# Mutating an antibody Fv against an inhibitor I9 domain

Our target was an inhibitor I9 domain-containing protein from leotiomyceta, possibly just one domain of it: MPLYNVTLKKDSPPEELEKAKQQATEKGGTIKHEYSLIKGFTVEYPEDSVLSLEANEHVHVEQDGEVRTQA

We started from this antibody Fv: VH: QVQLQESGPGLVKPSETLSLTCTVSGGSMSSINLVYTWIRQSPGKGLEWIGHITAIEEDYYNPSLKSRLTISIDTSKTQFSLKLSSVTAADTAIYYCVRYNARVDEAIWGQGTMVTVSS VL: DIQMTQSPSSLSASVGDRVTITCQASQDIKKYLNWYQQKPGKAPKLLIYDASSLQTGVPSRFSGSGSGTDFTFTISSLQPEDIATYFCQHIGYNSSAFGGGTKVEIK

Structure prediction before any mutation:
């Protein structure tokens, strides 16, 4: 099941990160890790649910994995 | 293995701009979980956080330095940089670059580079 | 601005002694505190993250505790190779601050 890294955009209100976590869990995601150094978390989804987070103007979403390479 | 190496002039004249580059080898800089940090240590003083930046250019600066400070990242060159303008003797220090991985709570430090501000 | 007050600034102890170092944050930083060891001429080495979590490969004689504003670092049985300066660091998404350091020597 894919992992996604979600981080709050620089100018977004802090409460939007908590909303993103709530939305992720409501859509079937499991929070795997919450970050201290950046405003973000890692969530695991069933594959067919992942699109529910990508249209958010407050967060960045990046697919994570054991061998993921970022461009 | 991921390694960080600071580079730049070891001697800078007062009022000029200190410019350092950190080259990251053995890994990508593109993950949003990675935080690229500058820290300095002056002789006889403790460690001082200068600022940090992410691959998406989200940057934060020490308020005491912010008016003189720019941190930049170039993921295609696997580098991030520091520019500190209008330097004085108080900016003499060992400068470290550090990569923190927020997902796994890992910190990788460069070896440090001594910068002296002197006429 | 979060400020870290670390004490003592130096200490001397015998091999085998328990060593305790403290850091106090000027405001609540939850568990977001690291402990580092620095030997002369070297970069700091991360020993403990999130106040109490031991970094991979770090001997179990090192430990950390606390949350909020008061944090403690302990070496349960001081070894000769533990001669170093130790620092606490608060890290957050928009700021970081270090304690002033504690120089540990063997008597």
């Amino acid at each position: 099941m894919p992992l996604y890294n979600v981080t709050l955009k620089k100018d977004s209100p802090p409460e939007e990160l908590e909303k993103a976590k709530q939305q992720a869990t409501e859509k079937g995601g499991t929070i795997k890790h919450e970050y201290s150094l950046i405003k973000g978390f890692t969530v695991e989804y069933p594959e067919d649910s992942v699109l529910s987070l990508e249209a958010n103007e407050h967060v960045h979403v990046e697919q994570d994995g054991e061998v993921r390479t970022q461009a | 293995q991921v390694q960080l190496q600071e580079s730049g002039p070891g001697l800078v004249k007062p009022s000029e701009t200190l410019s350092l580059t950190c080259t990251v080898s053995g890994g990508s800089m593109s993950s949003i979980n990675l935080v690229y940090t500058w820290i300095r240590q002056s002789p006889g003083k403790g460690l001082e956080w200068i600022g940090h930046i992410t691959a998406i250019e989200e940057d934060y600066y020490n308020p005491s330095l912010k008016s003189r400070l720019t941190i930049s990242i170039d993921t295609s060159k696997t580098q991030f940089s520091l520019k500190l303008s209008s330097v004085t003797a108080a900016d003499t220090a060992i400068y470290y670059c550090v990569r923190y991985n927020a997902r796994v709570d890992e910190a990788i430090w460069g070896q440090g580079t001594m910068v002296t501000v002197s006429s | 601005d979060i400020q870290m007050t670390q004490s003592p600034s130096s200490l001397s102890a015998s091999v085998g002694d328990r060593v305790t170092i403290t850091c106090q944050a000027s405001q609540d930083i939850k568990k977001y505190l690291n402990w580092y060891q620095q030997k002369p001429g070297k970069a700091p080495k991360l020993l403990i993250y999130d106040a109490s979590s031991l970094q991979t490969g770090v001997p179990s004689r090192f430990s950390g505790s606390g949350s909020g504003t008061d944090f403690t670092f302990t070496i349960s049985s001081l070894q000769p190779e533990d001669i170093a300066t130790y620092f606490c660091q608060h890290i957050g998404y928009n700021s970081s601050a270090f304690g002033g350091g504690t120089k540990v020597e063997i008597k």

The site combined strand residues of the target, including N5, T7, H33, H60, E62 and D64, with loop residues at K10 and from Y35 to K39. At the start, the heavy chain reached across the strands and both loops, while the light chain met the stretch from S36 to K39. Numbering runs sequentially along each chain, without an antibody numbering scheme.

Nothing here was measured: the structures, and the effect of each mutation, were computational predictions. Each mutant was made from, and compared with, the best design up to that point, which we'll call the parent sequence.

## Light-chain Y93->N

We began in CDR-L3, where light-chain Y93 lay against the target's I38 and K39. The mutation exchanged its aromatic ring for a small amide.

Computed binding went up sharply, and this mutant became the parent sequence. The asparagine hydrogen-bonded to the target's K39. Across the interface, heavy-chain N33 gained a hydrogen bond to target N5, and heavy-chain V35 and H52 came against target I38 and L37, respectively. Removing the ring probably let the whole Fv settle closer, with a polar partner for the lysine.

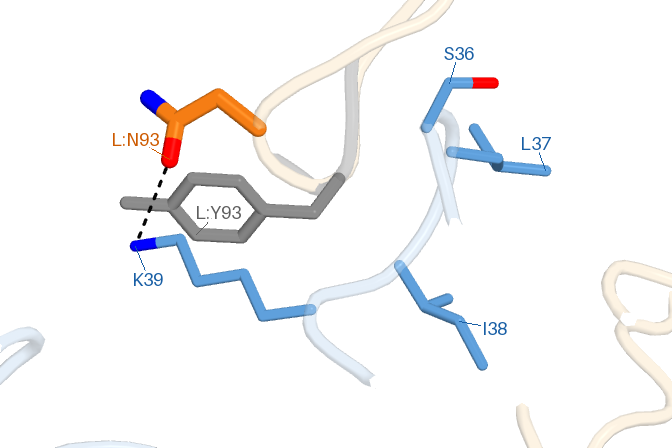
Light-chain Y93->N beside target S36, L37, I38 and K39, with the old side chain in gray, the new one in orange and target residues in blue. These views use one predicted model apiece and draw its polar contacts as dashes; the description keeps to bonds found in a majority of the models.

## Light-chain N94->S

Next door, light-chain N94 touched the target's I38 and shared a backbone-to-backbone hydrogen bond with its L37. Serine kept the position polar but shortened it.

This mutant was predicted to bind worse, so N94 stayed. The serine had no lasting contact with the target. Despite some gains elsewhere, heavy-chain V35 and H52 came away from target L37, and heavy-chain N33 lost its bond to target N5. Serine has the same backbone atoms to offer, so the asparagine side chain may have helped hold the loop in position.

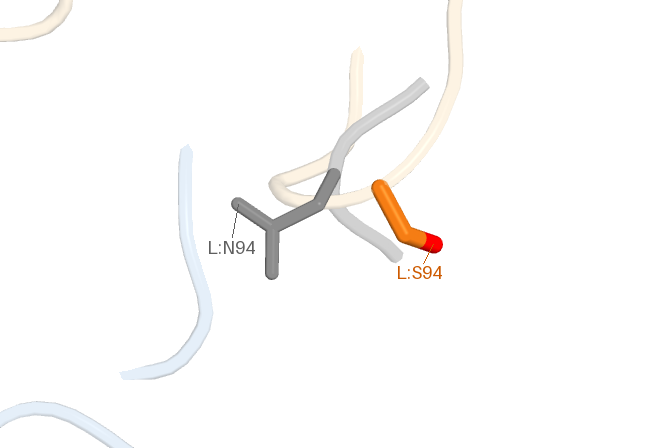
Light-chain N94->S, with the old binder overlaid on the new pose and no target residue near enough to draw.

## Heavy-chain R103->Y

In CDR-H3, heavy-chain R103 rested on the target's T42 and D64 and formed a salt bridge with the aspartate. Here it became an uncharged aromatic residue.

The mutation was predicted to diminish binding and was dropped. The pose shifted, and the tyrosine lay against target N5, T7, Y35 and E62, hydrogen-bonding to the glutamate. Meanwhile heavy-chain I32 lost its hold on target N5 and E62. The tyrosine's new contacts apparently could not repay the loss of the salt bridge and the disturbance to CDR-H1.

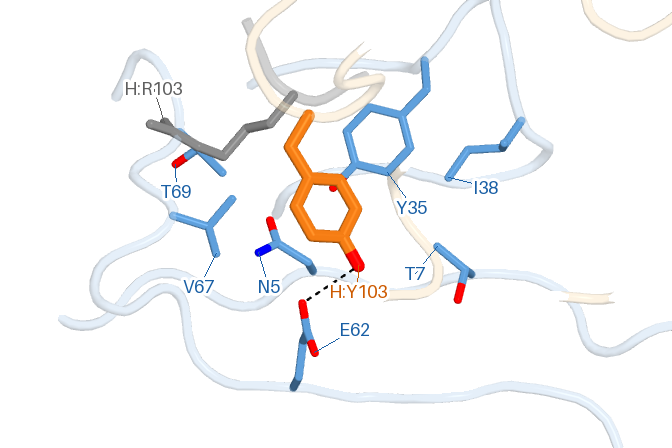
Heavy-chain R103->Y, shown with target residues including N5, T7, Y35 and E62.

## Heavy-chain Y60->E

Heavy-chain Y60, in CDR-H2, leaned on the target's K10. This mutation replaced the ring with a negative charge.

Computed binding went down, and we kept the parent sequence. The glutamate made no steady contact, and light-chain N93 and N94 lost their hydrogen bonds to the target. An acid near a lysine does not guarantee a salt bridge. With heavy-chain D59 already paired with that lysine in the starting design, a ring to lie against it was probably more useful.

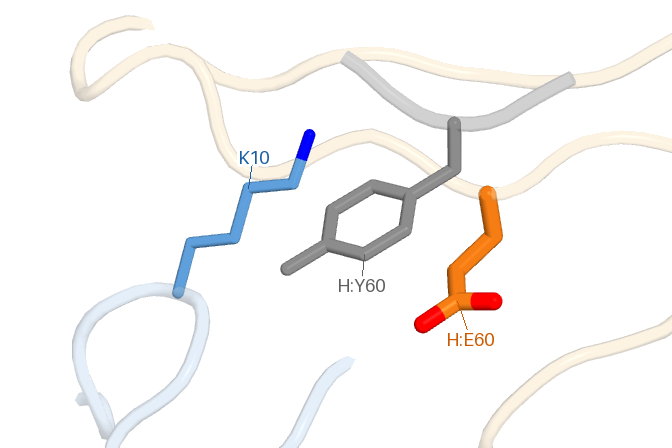
Heavy-chain Y60->E and the target's K10.

## Heavy-chain I32->Y

In CDR-H1, heavy-chain I32 sat on the target's strands, touching N5, T7, H60, V61 and E62, with its backbone hydrogen-bonded to E62. Tyrosine brought a larger, flatter side chain.

The result was expected to be a weaker binder and was set aside. The tyrosine kept target H60, V61 and E62, including the backbone bond, but lost N5 and T7. The light chain gained some contacts while the heavy chain shed others. The ring seemed to cover only one side of the patch that isoleucine had spanned.

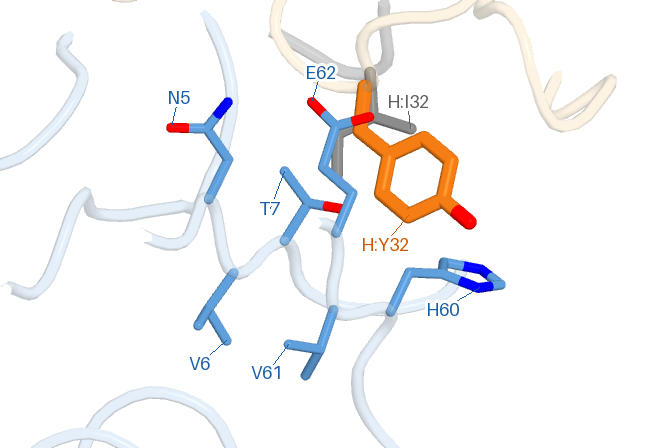
Heavy-chain I32->Y against target N5, V6, T7, H60, V61 and E62.

## Heavy-chain I32->N

The same isoleucine, bridging the target's N5 and T7 on one side and H60 to E62 on the other, was then changed to asparagine, similar in size but polar.

Binding was predicted to be worse, and I32 remained. The asparagine hydrogen-bonded to target T7 and the backbone of N5 and kept the bond to E62, but no longer touched H60 or V61. It covered the side that tyrosine had missed and gave up the other. Polar groups must shed water to bind, which may explain why the added hydrogen bonds did not compensate.

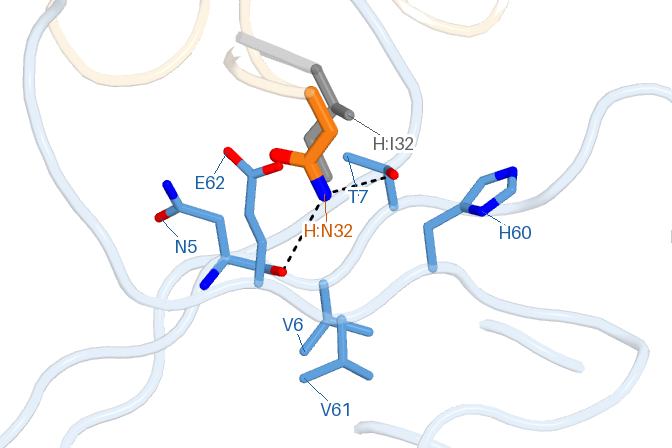
Heavy-chain I32->N with the target's N5 to T7 and H60 to E62.

## Light-chain G92->Y

Back in CDR-L3, light-chain G92 only grazed the target's S36 and L37. The mutation put a large ring where there had been no side chain.

This mutant was predicted to bind better and took over as the parent sequence. The tyrosine itself made no steady contact. Instead, light-chain I91 came against target S36 and formed a backbone-to-backbone hydrogen bond with L37, while heavy-chain D105 hydrogen-bonded to target S36. The benefit looked indirect: replacing a flexible glycine may have steadied the loop.

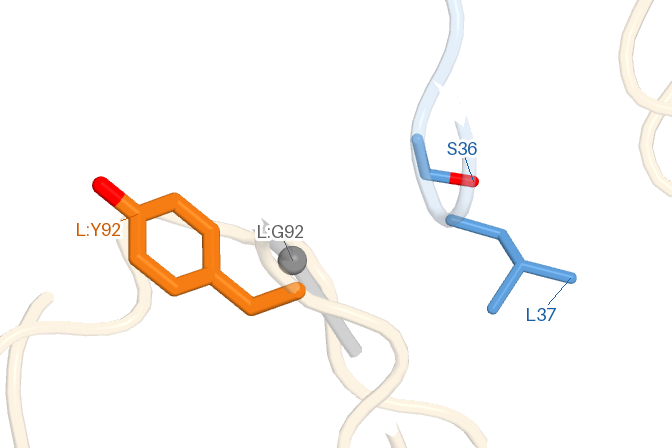
Light-chain G92->Y near target S36 and L37.

## Heavy-chain E58->R

Heavy-chain E58, in CDR-H2, lay along the target's K9 and K10 and hydrogen-bonded to H60 and the backbone of K10. Arginine reversed its charge.

Computed binding fell steeply, so the glutamate stayed. The arginine touched target L8 and K10 and bonded to the L8 backbone, but the original hydrogen bonds were gone. Heavy-chain D59 lost its backbone bond to target K10, heavy-chain Y60 came off that lysine, and light-chain N94 lost its bond to target L37. A long cation beside the lysines probably unseated CDR-H2.

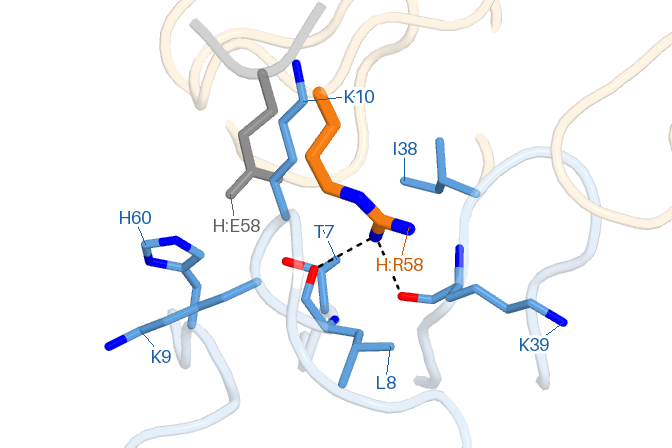
Heavy-chain E58->R among target residues including L8, K9, K10 and H60.

## Heavy-chain R103->I

We returned to heavy-chain R103, which in this parent sequence touched target T42, paired with D64 and made a backbone hydrogen bond to H33. This time it became a shorter, branched hydrophobe.

The mutant was expected to be a much weaker binder and was not kept. The isoleucine met target Y35 and R68 instead, and heavy-chain D105 lost its hydrogen bond to target H33. Both replacements at this position had removed the salt bridge, suggesting that a long, positive side chain reaching the target's D64 mattered.

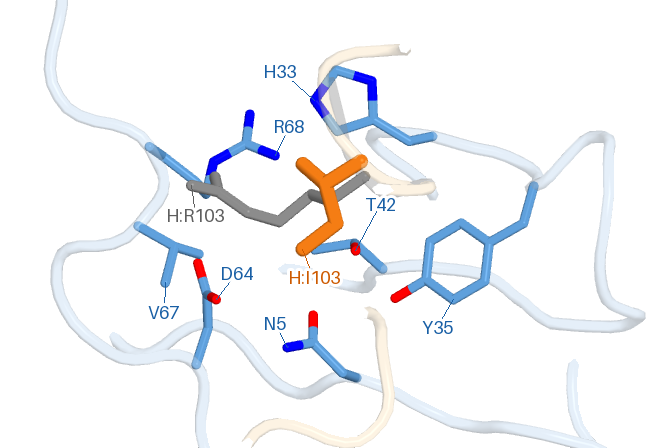
Heavy-chain R103->I with target residues including H33, Y35, T42, D64 and R68.

## Heavy-chain S31->A

Heavy-chain S31, in CDR-H1, had hydrogen-bonded to the target's E62 at the start but by now only brushed it. Alanine removed the hydroxyl.

The mutation was predicted to boost binding, and we carried it into the parent sequence. The alanine brushed target E62 just as lightly, and no other contacts changed, so the contacts did not explain the gain.

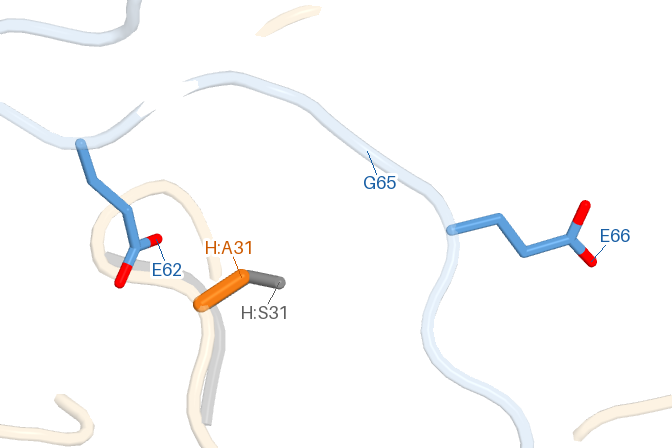
Heavy-chain S31->A near target E62, G65 and E66.

## Light-chain S52->T

Light-chain S52, in CDR-L2, had no steady contact with the target. Threonine added a methyl group.

Computed binding was essentially unchanged, and the serine was retained. The threonine did not engage the target either, consistent with a conservative change outside the interface.

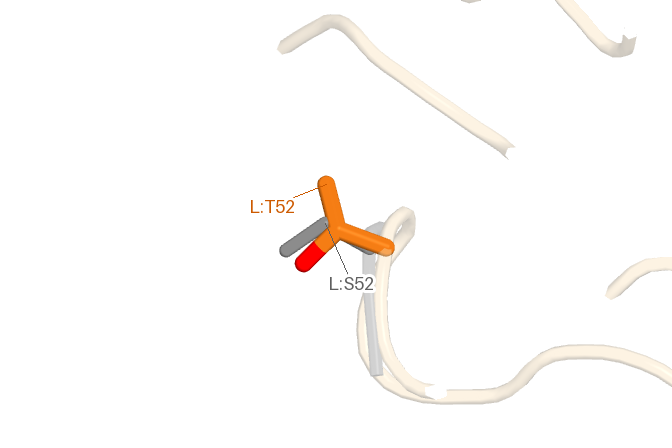
Light-chain S52->T, with no target residue close enough to show.

## Heavy-chain I32->H

Heavy-chain I32 still spanned the target's N5, T7, H60, V61 and E62. Now it was replaced by histidine, a polar ring.

This mutant was predicted to bind far worse and was discarded. The histidine held only target E62, through side-chain contact and the backbone bond. Tyrosine and asparagine had each kept one side of the patch, whereas histidine lost both. All three preserved the backbone bond, so isoleucine's advantage probably lay in the fit of its branched, nonpolar side chain.

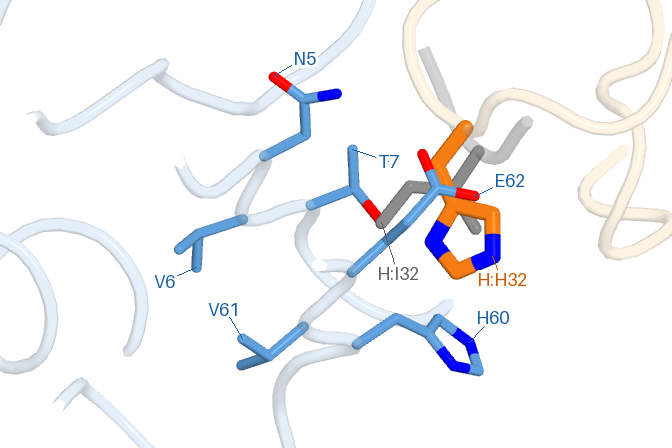
Heavy-chain I32->H facing target N5, V6, T7, H60, V61 and E62.

## Heavy-chain A31->V

The alanine at heavy-chain position 31 made only glancing contact with the target's E62. Valine added two methyl groups.

Computed binding dropped substantially, and A31 stayed. The valine reached target V67, but heavy-chain I32 lost target V61 and heavy-chain N33 no longer rested on target N5. The branched side chain likely nudged its neighbours out of place. Of the three residues tried here, the smallest had fared best.

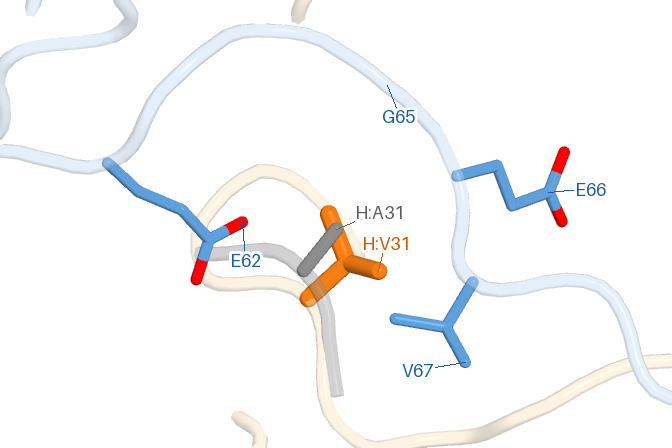
Heavy-chain A31->V beside target E62, G65, E66 and V67.

## Heavy-chain V35->Y

Further along CDR-H1, heavy-chain V35 nestled against the target's hydrophobic L37 and I38. Tyrosine made it considerably larger.

The mutation was predicted to diminish binding greatly, so we kept the valine. The tyrosine touched target I38 but lost L37, and light-chain N94 picked up contact with I38. The ring was probably too bulky for the space where the target's loop sat.

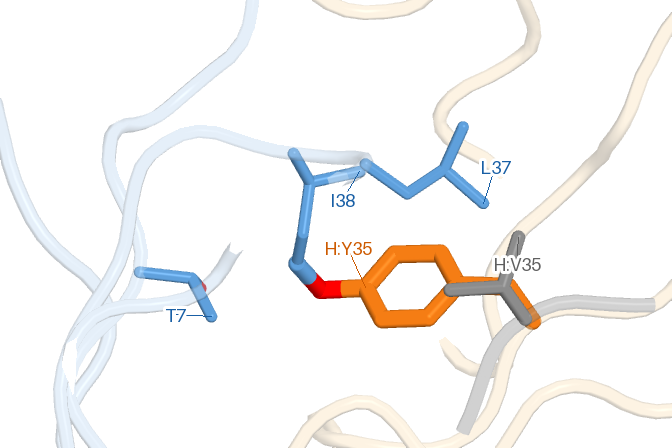
Heavy-chain V35->Y with target T7, L37 and I38.

## Heavy-chain I56->T

Heavy-chain I56, in CDR-H2, rested against the target's H60. Threonine kept the branching and introduced a hydroxyl.

The mutant was predicted to bind about as well as the parent sequence, which stayed in place. The threonine still touched target H60 and now hydrogen-bonded to it, while heavy-chain E58 lost its bond to the backbone of target K10. The gain and loss may have cancelled.

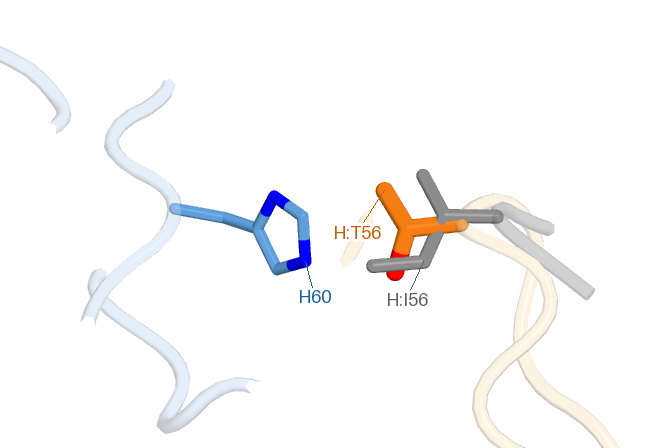
Heavy-chain I56->T next to the target's H60.

## The resulting design and what the target wanted

The best design carried light-chain Y93->N and G92->Y and heavy-chain S31->A. It was expected to be a much stronger binder than the starting Fv, although its predicted interface was only moderately confident.

Its sequence was: VH: QVQLQESGPGLVKPSETLSLTCTVSGGSMSAINLVYTWIRQSPGKGLEWIGHITAIEEDYYNPSLKSRLTISIDTSKTQFSLKLSSVTAADTAIYYCVRYNARVDEAIWGQGTMVTVSS VL: DIQMTQSPSSLSASVGDRVTITCQASQDIKKYLNWYQQKPGKAPKLLIYDASSLQTGVPSRFSGSGSGTDFTFTISSLQPEDIATYFCQHIYNNSSAFGGGTKVEIK

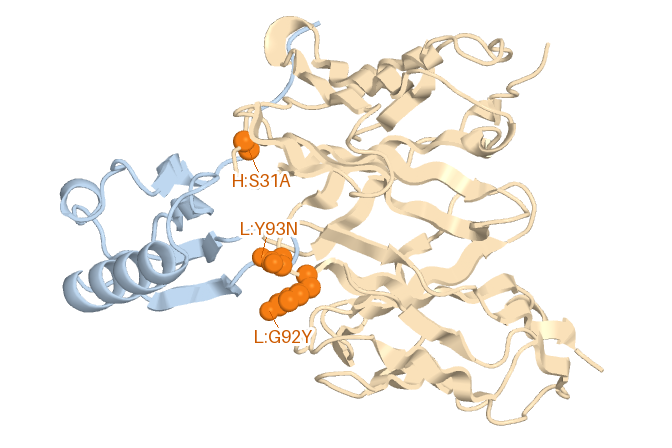
The whole final complex, with the target in pale blue, the binder in pale orange and the side chains that differ from the start as orange spheres.

On the target's strands, the predictions favored a branched hydrophobe at heavy-chain 32, spanning N5, T7 and H60 to E62, with a small alanine before it. They favored arginine at heavy-chain 103 for the target's D64. Around the target's K10, they preferred glutamate at heavy-chain 58 and an aromatic ring at 60, flanking the salt bridge from D59. Heavy-chain 56 accepted either isoleucine or threonine.

For the target's loop from S36 to K39, the predictions favored a compact hydrophobe at heavy-chain 35, asparagines at light-chain 93 and 94, and tyrosine over glycine at light-chain 92, apparently to support its neighbours.

They argued against extra bulk at heavy-chain 31 and 35, rings or polar groups at 32, a positive charge at 58, an acid at 60, and losing the charge at 103. Throughout, a new contact at the mutated residue tended to count for little in predicted binding when it came at the cost of those already holding the interface.